The target is a DUF4188 domain-containing protein: MYEVEITNRETVVFVNSIRARSFKGFCWLWWHVPVIIRSVKRHYGAYECIPALVNPLQIVMVSYWLSYRELGEYYQSPFHWRLMDFVKRNPDALGMYFERYAPEKSGKYINGEFGLAKNFRRKL

The starting design is a 65-residue minibinder: SADELLEALLRGRSPEDQRIIREFFRKQGEDALFYYQFFEPISGDEEDAIYNFYLFILKRHRAEQ

The site combines a helical stretch of the target, from Y68 to K88, with strand residues F14, M96, F98 and R100. Binder helix 3 lays F38, F39 and I42 against its hydrophobic middle, which includes target Y75 and M84, and helix 4 adds F56. Target Q76, D85, K88 and R100 offer polar partners. All structures and outcomes here are computed, and none is measured.

## Candidate 1: P41A

The predicted verdict on P41A is improved binding. In helix 3, alanine touches target F98 just as proline does. Nearby, binder F38 gains target Y75 and binder F39 gains target Q76, which binder K59 releases. Removing proline may let the helix settle more comfortably. The change enters the working design, the best so far.

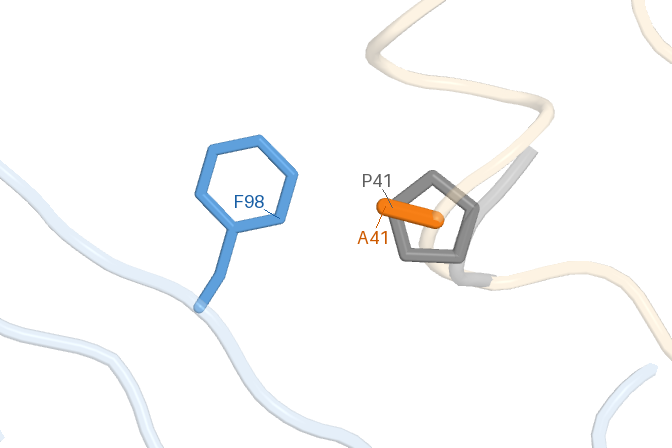
P41A beside target F98, with the old side chain gray, the new one orange and the target residue blue. Only one of the repeated predictions is pictured each time, with dashes for its possible hydrogen bonds; the discussion ignores those that don't recur across predictions.

## Candidate 2: S43L

Swapped into the working design, S43L impairs predicted binding. This loop residue trades a backbone hydrogen bond with target R100 for contact with target Y68. Binder D48 also bonds to Y68 and binder F34 reaches target M84, but these gains apparently fail to repay the loss. Serine stays.

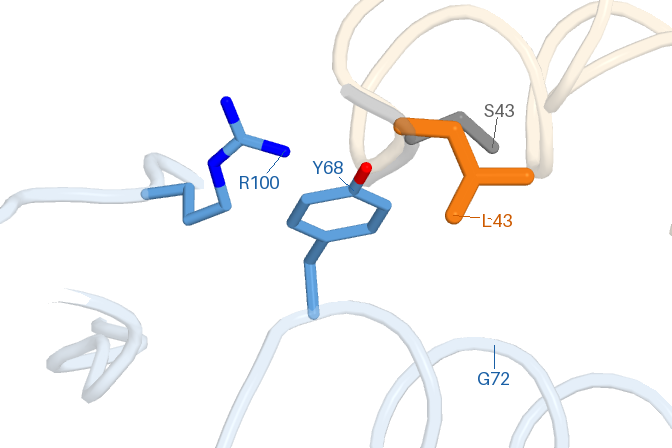
S43L with target Y68, G72 and R100.

## Candidate 3: F56I

If F56I were made, binding would be expected to suffer greatly. Isoleucine in helix 4 still meets target Q76 and W81 but no longer reaches M84, and binder F38 and F39 lose their respective contacts with target Y75 and Q76. The ring probably supports this whole hydrophobic cluster, and it is kept.

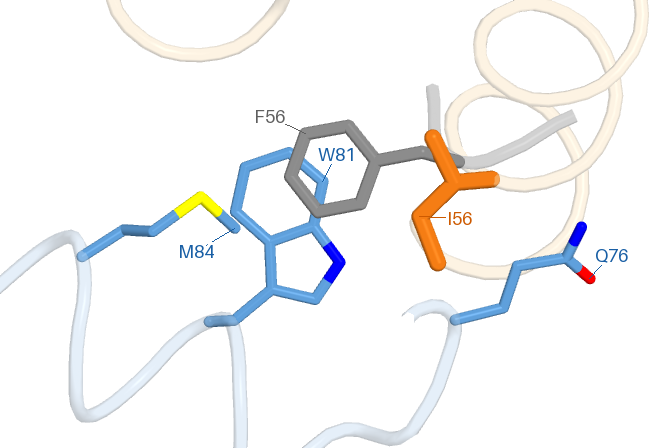
F56I with target Q76, W81 and M84.

## Candidate 4: F39Q

Variant F39Q is modelled as a much poorer binder. Phenylalanine in helix 3 rests against target Y75, Q76 and M84, whereas glutamine offers only a hydrogen bond to Q76. That seems a poor exchange for buried nonpolar surface, even with binder F34 now touching M84. F39 stays.

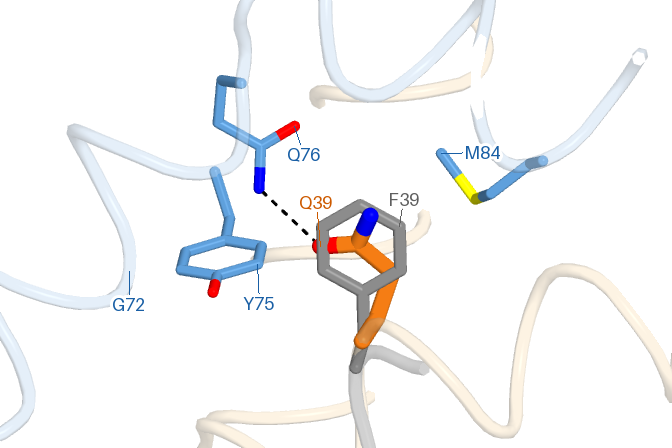
F39Q with target G72, Y75, Q76 and M84.

## Candidate 5: F56Y

The computed verdict on F56Y is essentially unchanged binding. Tyrosine gives up target Q76 but holds W81 and M84. Set beside the isoleucine result, this suggests that an aromatic ring reaching M84 matters more than contact with Q76. The working design keeps phenylalanine.

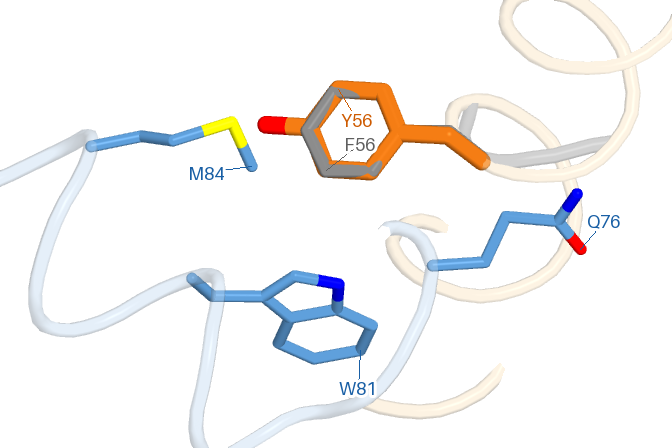
F56Y with target Q76, W81 and M84.

## Candidate 6: Q28E+L55M

Introduced into the working design, Q28E+L55M boosts predicted binding. In helix 2, glutamate turns a hydrogen bond with target K88 into a salt bridge. In helix 4, methionine leans on target Q76 as leucine does. Charge pairing is a plausible explanation, but neither change is tested alone, so the credit cannot be assigned. Both are carried forward.

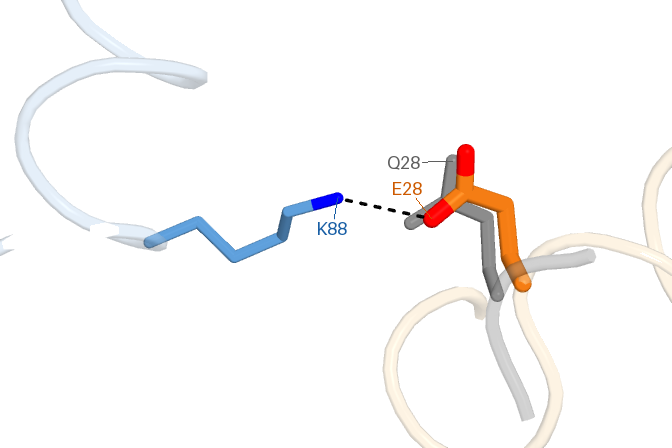
Q28E with target K88.

## Candidate 7: K27R

If K27R were made, binding would be expected to stay about the same. Neither side chain makes lasting contact with the target from this helix 2 position, and the positive charge is conserved. Lysine remains.

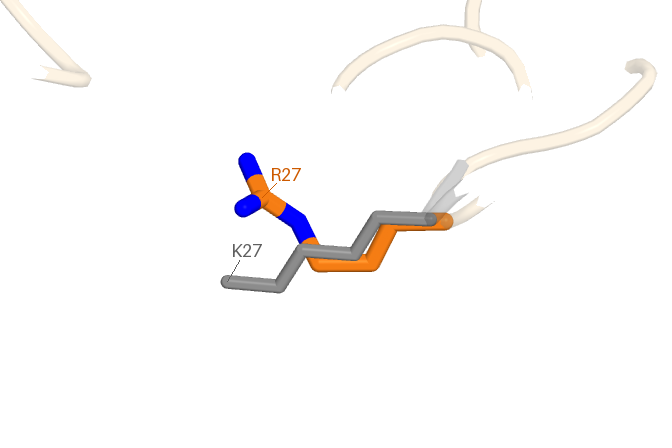
K27R, with no target residue near enough to draw.

## Candidate 8: F34V

Variant F34V behaves as an improved binder in the predictions. Valine preserves this helix 3 position's contacts with target V87 and K88. Meanwhile binder F38 gains target L83 and V87, and binder A41 forms a backbone hydrogen bond with target R100. The smaller side chain may allow the helix to seat more closely. It joins the working design.

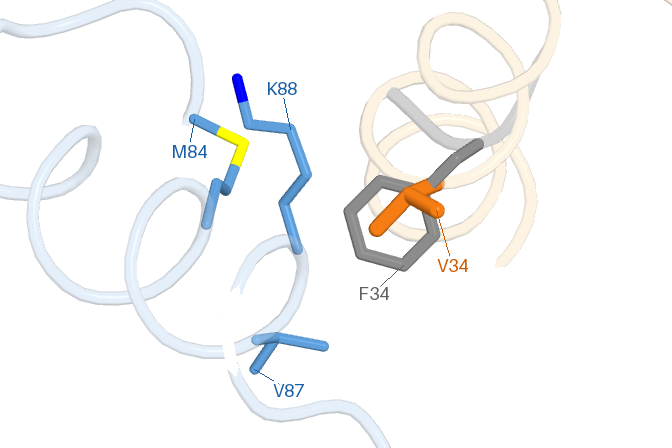
F34V with target M84, V87 and K88.

## Candidate 9: G44E

The predicted verdict on G44E is sharply reduced binding. The loop glycine only grazes target Y68 and R100, and the variant cannot be reliably placed on the target, so contacts do not explain the loss. The loop may need glycine's small size or unusual backbone freedom. Glycine stays.

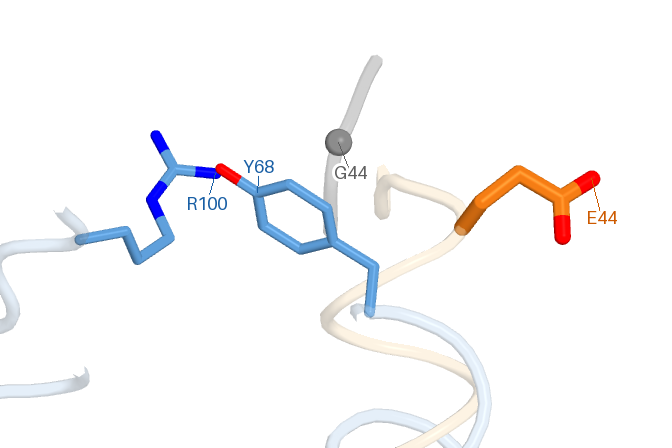
G44E laid onto the earlier design's pose, with target Y68 and R100.

## Candidate 10: Y35Q+I42E

Placed in the working design, Y35Q+I42E severely impairs predicted binding. Both positions lie in helix 3. Y35 lies against target M84 and K88 and hydrogen-bonds to D85 and K88, while I42 nestles among target F14, L71 and Y75. The variant yields no trustworthy bound arrangement. Burying a charge is probably costly, as losing the tyrosine may be, but the effects cannot be separated. Neither change is kept.

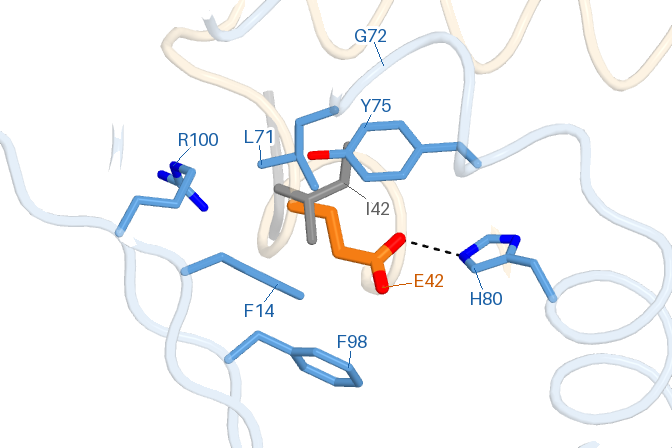
I42E amid target residues including F14, L71 and Y75.

## Candidate 11: E4A

If E4A were made, predicted binding would be largely untouched. This helix 1 position has no persistent target partner as either glutamate or alanine, which likely explains its indifference. Glutamate remains.

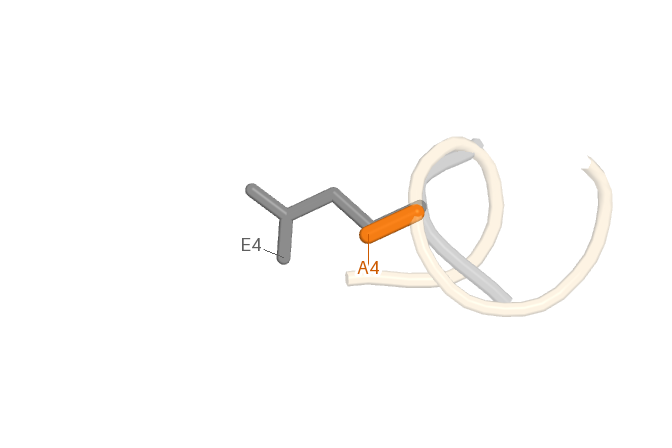
E4A, with no target residue close enough to show.

## Candidate 12: I42V

Variant I42V is modelled as roughly equivalent to the working design. Valine is one carbon smaller but meets the same target residues, F14, L71 and Y75. Either branched aliphatic side chain appears to satisfy this patch. Isoleucine is retained.

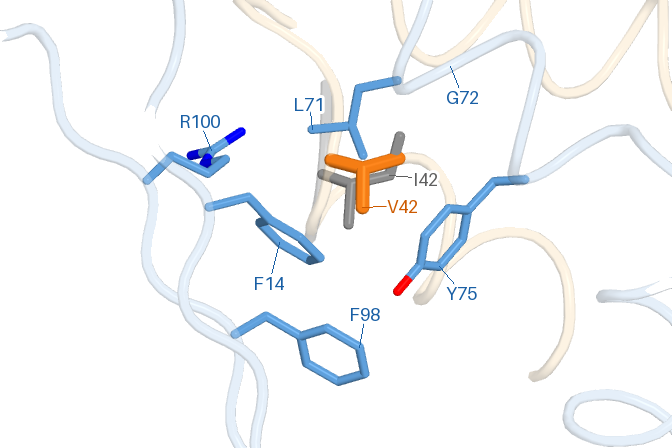
I42V amid target residues including F14, L71 and Y75.

## Candidate 13: F38I

The computed verdict on F38I is greatly reduced binding. From helix 3, phenylalanine spans target Y75, H80, L83, M84, V87, M96 and F98. Isoleucine reaches only Y75 and M84, and binder V34 also loses V87. The shorter side chain presumably leaves much of the pocket empty. F38 stays.

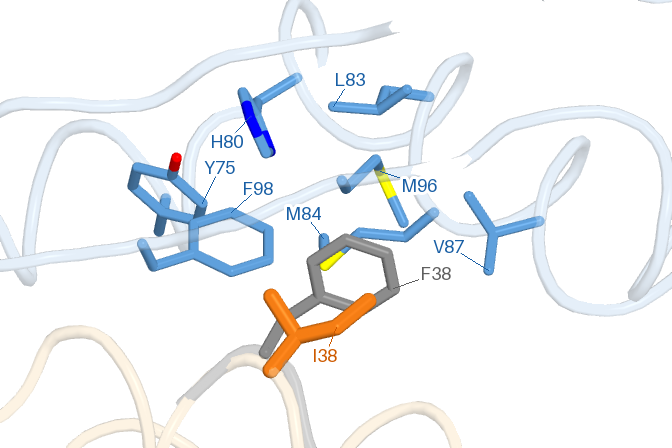
F38I with target Y75, H80, L83, M84, V87, M96 and F98.

## Candidate 14: I42Y

Swapped into the working design, I42Y weakens predicted binding. Tyrosine keeps target F14 and Y75 and adds H80 and F98, but leaves L71. Although binder K59 gains target W81, binder V34 and F38 lose target V87 and Y75, respectively. Since valine is tolerated here, the likely problem is a bulky ring that displaces its neighbours. Isoleucine stays.

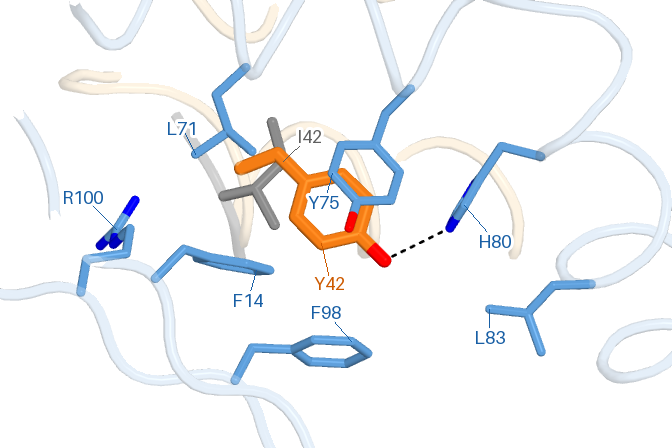
I42Y amid target residues including F14, L71, Y75, H80 and F98.

## Candidate 15: F38Y

If F38Y were made, binding would be expected to weaken. Tyrosine holds target Y75, M84, M96 and F98 but loses H80, L83 and V87, and binder V34 also parts from V87. The ring seems to fill the pocket better than isoleucine does, while its hydroxyl may fit poorly in these largely nonpolar surroundings. Phenylalanine is kept.

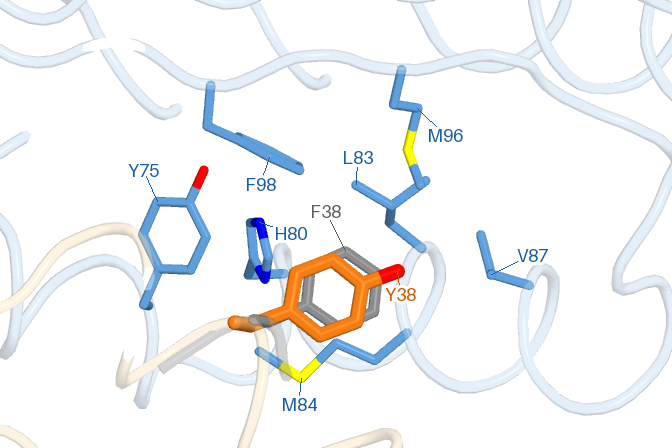
F38Y with target Y75, H80, L83, M84, V87, M96 and F98.

## Candidate 16: R60Y

Variant R60Y is predicted to be a compromised binder. Arginine in helix 4 lies against target W81 and forms a salt bridge with D85. Tyrosine merely brushes W81, and binder M55 loses target Q76. A neutral ring apparently cannot replace arginine's combination of reach and charge. R60 remains.

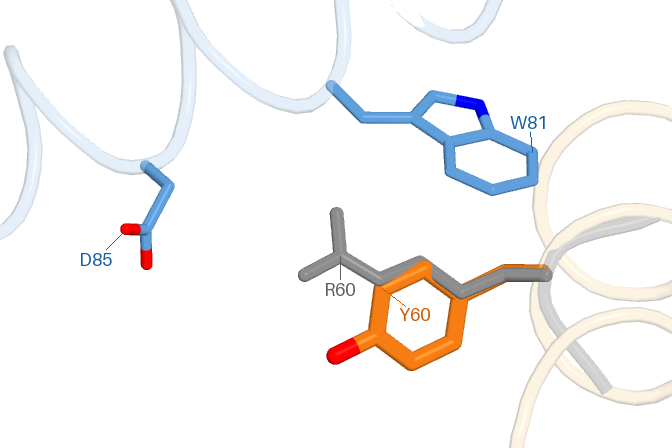
R60Y with target W81 and D85.

## The resulting design

The best design overall carries Q28E+F34V+P41A+L55M. Its interface is modelled with confidence, and it is predicted to bind far better than the starting design.

Its sequence is: SADELLEALLRGRSPEDQRIIREFFRKEGEDALVYYQFFEAISGDEEDAIYNFYMFILKRHRAEQ

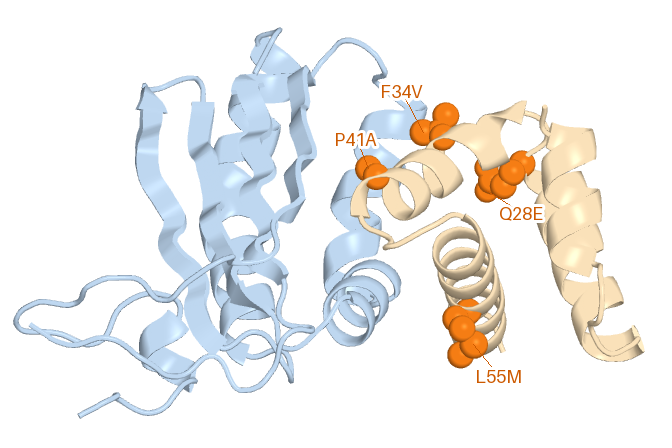
The final complex, with the target pale blue, the binder pale orange and the side chains that differ from the start as orange spheres.

## What the target wants

The predictions favor a closely fitted hydrophobic centre on the binder: phenylalanine at 38 and 39, isoleucine or valine at 42, and phenylalanine or tyrosine at 56, reaching target W81 and M84. Beside these, valine at 34 and alanine at 41 are preferred, apparently because they help their neighbours engage.

Around that centre, the favored design pairs binder R60 with target D85, binder Y35 with target D85 and K88, and binder E28 with target K88, though E28 is assessed only together with M55. Binder A41 and S43 make backbone hydrogen bonds with target R100, and position 44 remains glycine.

The predictions argue against isoleucine in place of the rings at 38 and 56, added polarity at 38 or 39, a bulky ring at 42, larger residues in the loop at 43 and 44, and loss of the salt bridge at 60. A charge at 42 is also suspect, although it is not tested alone.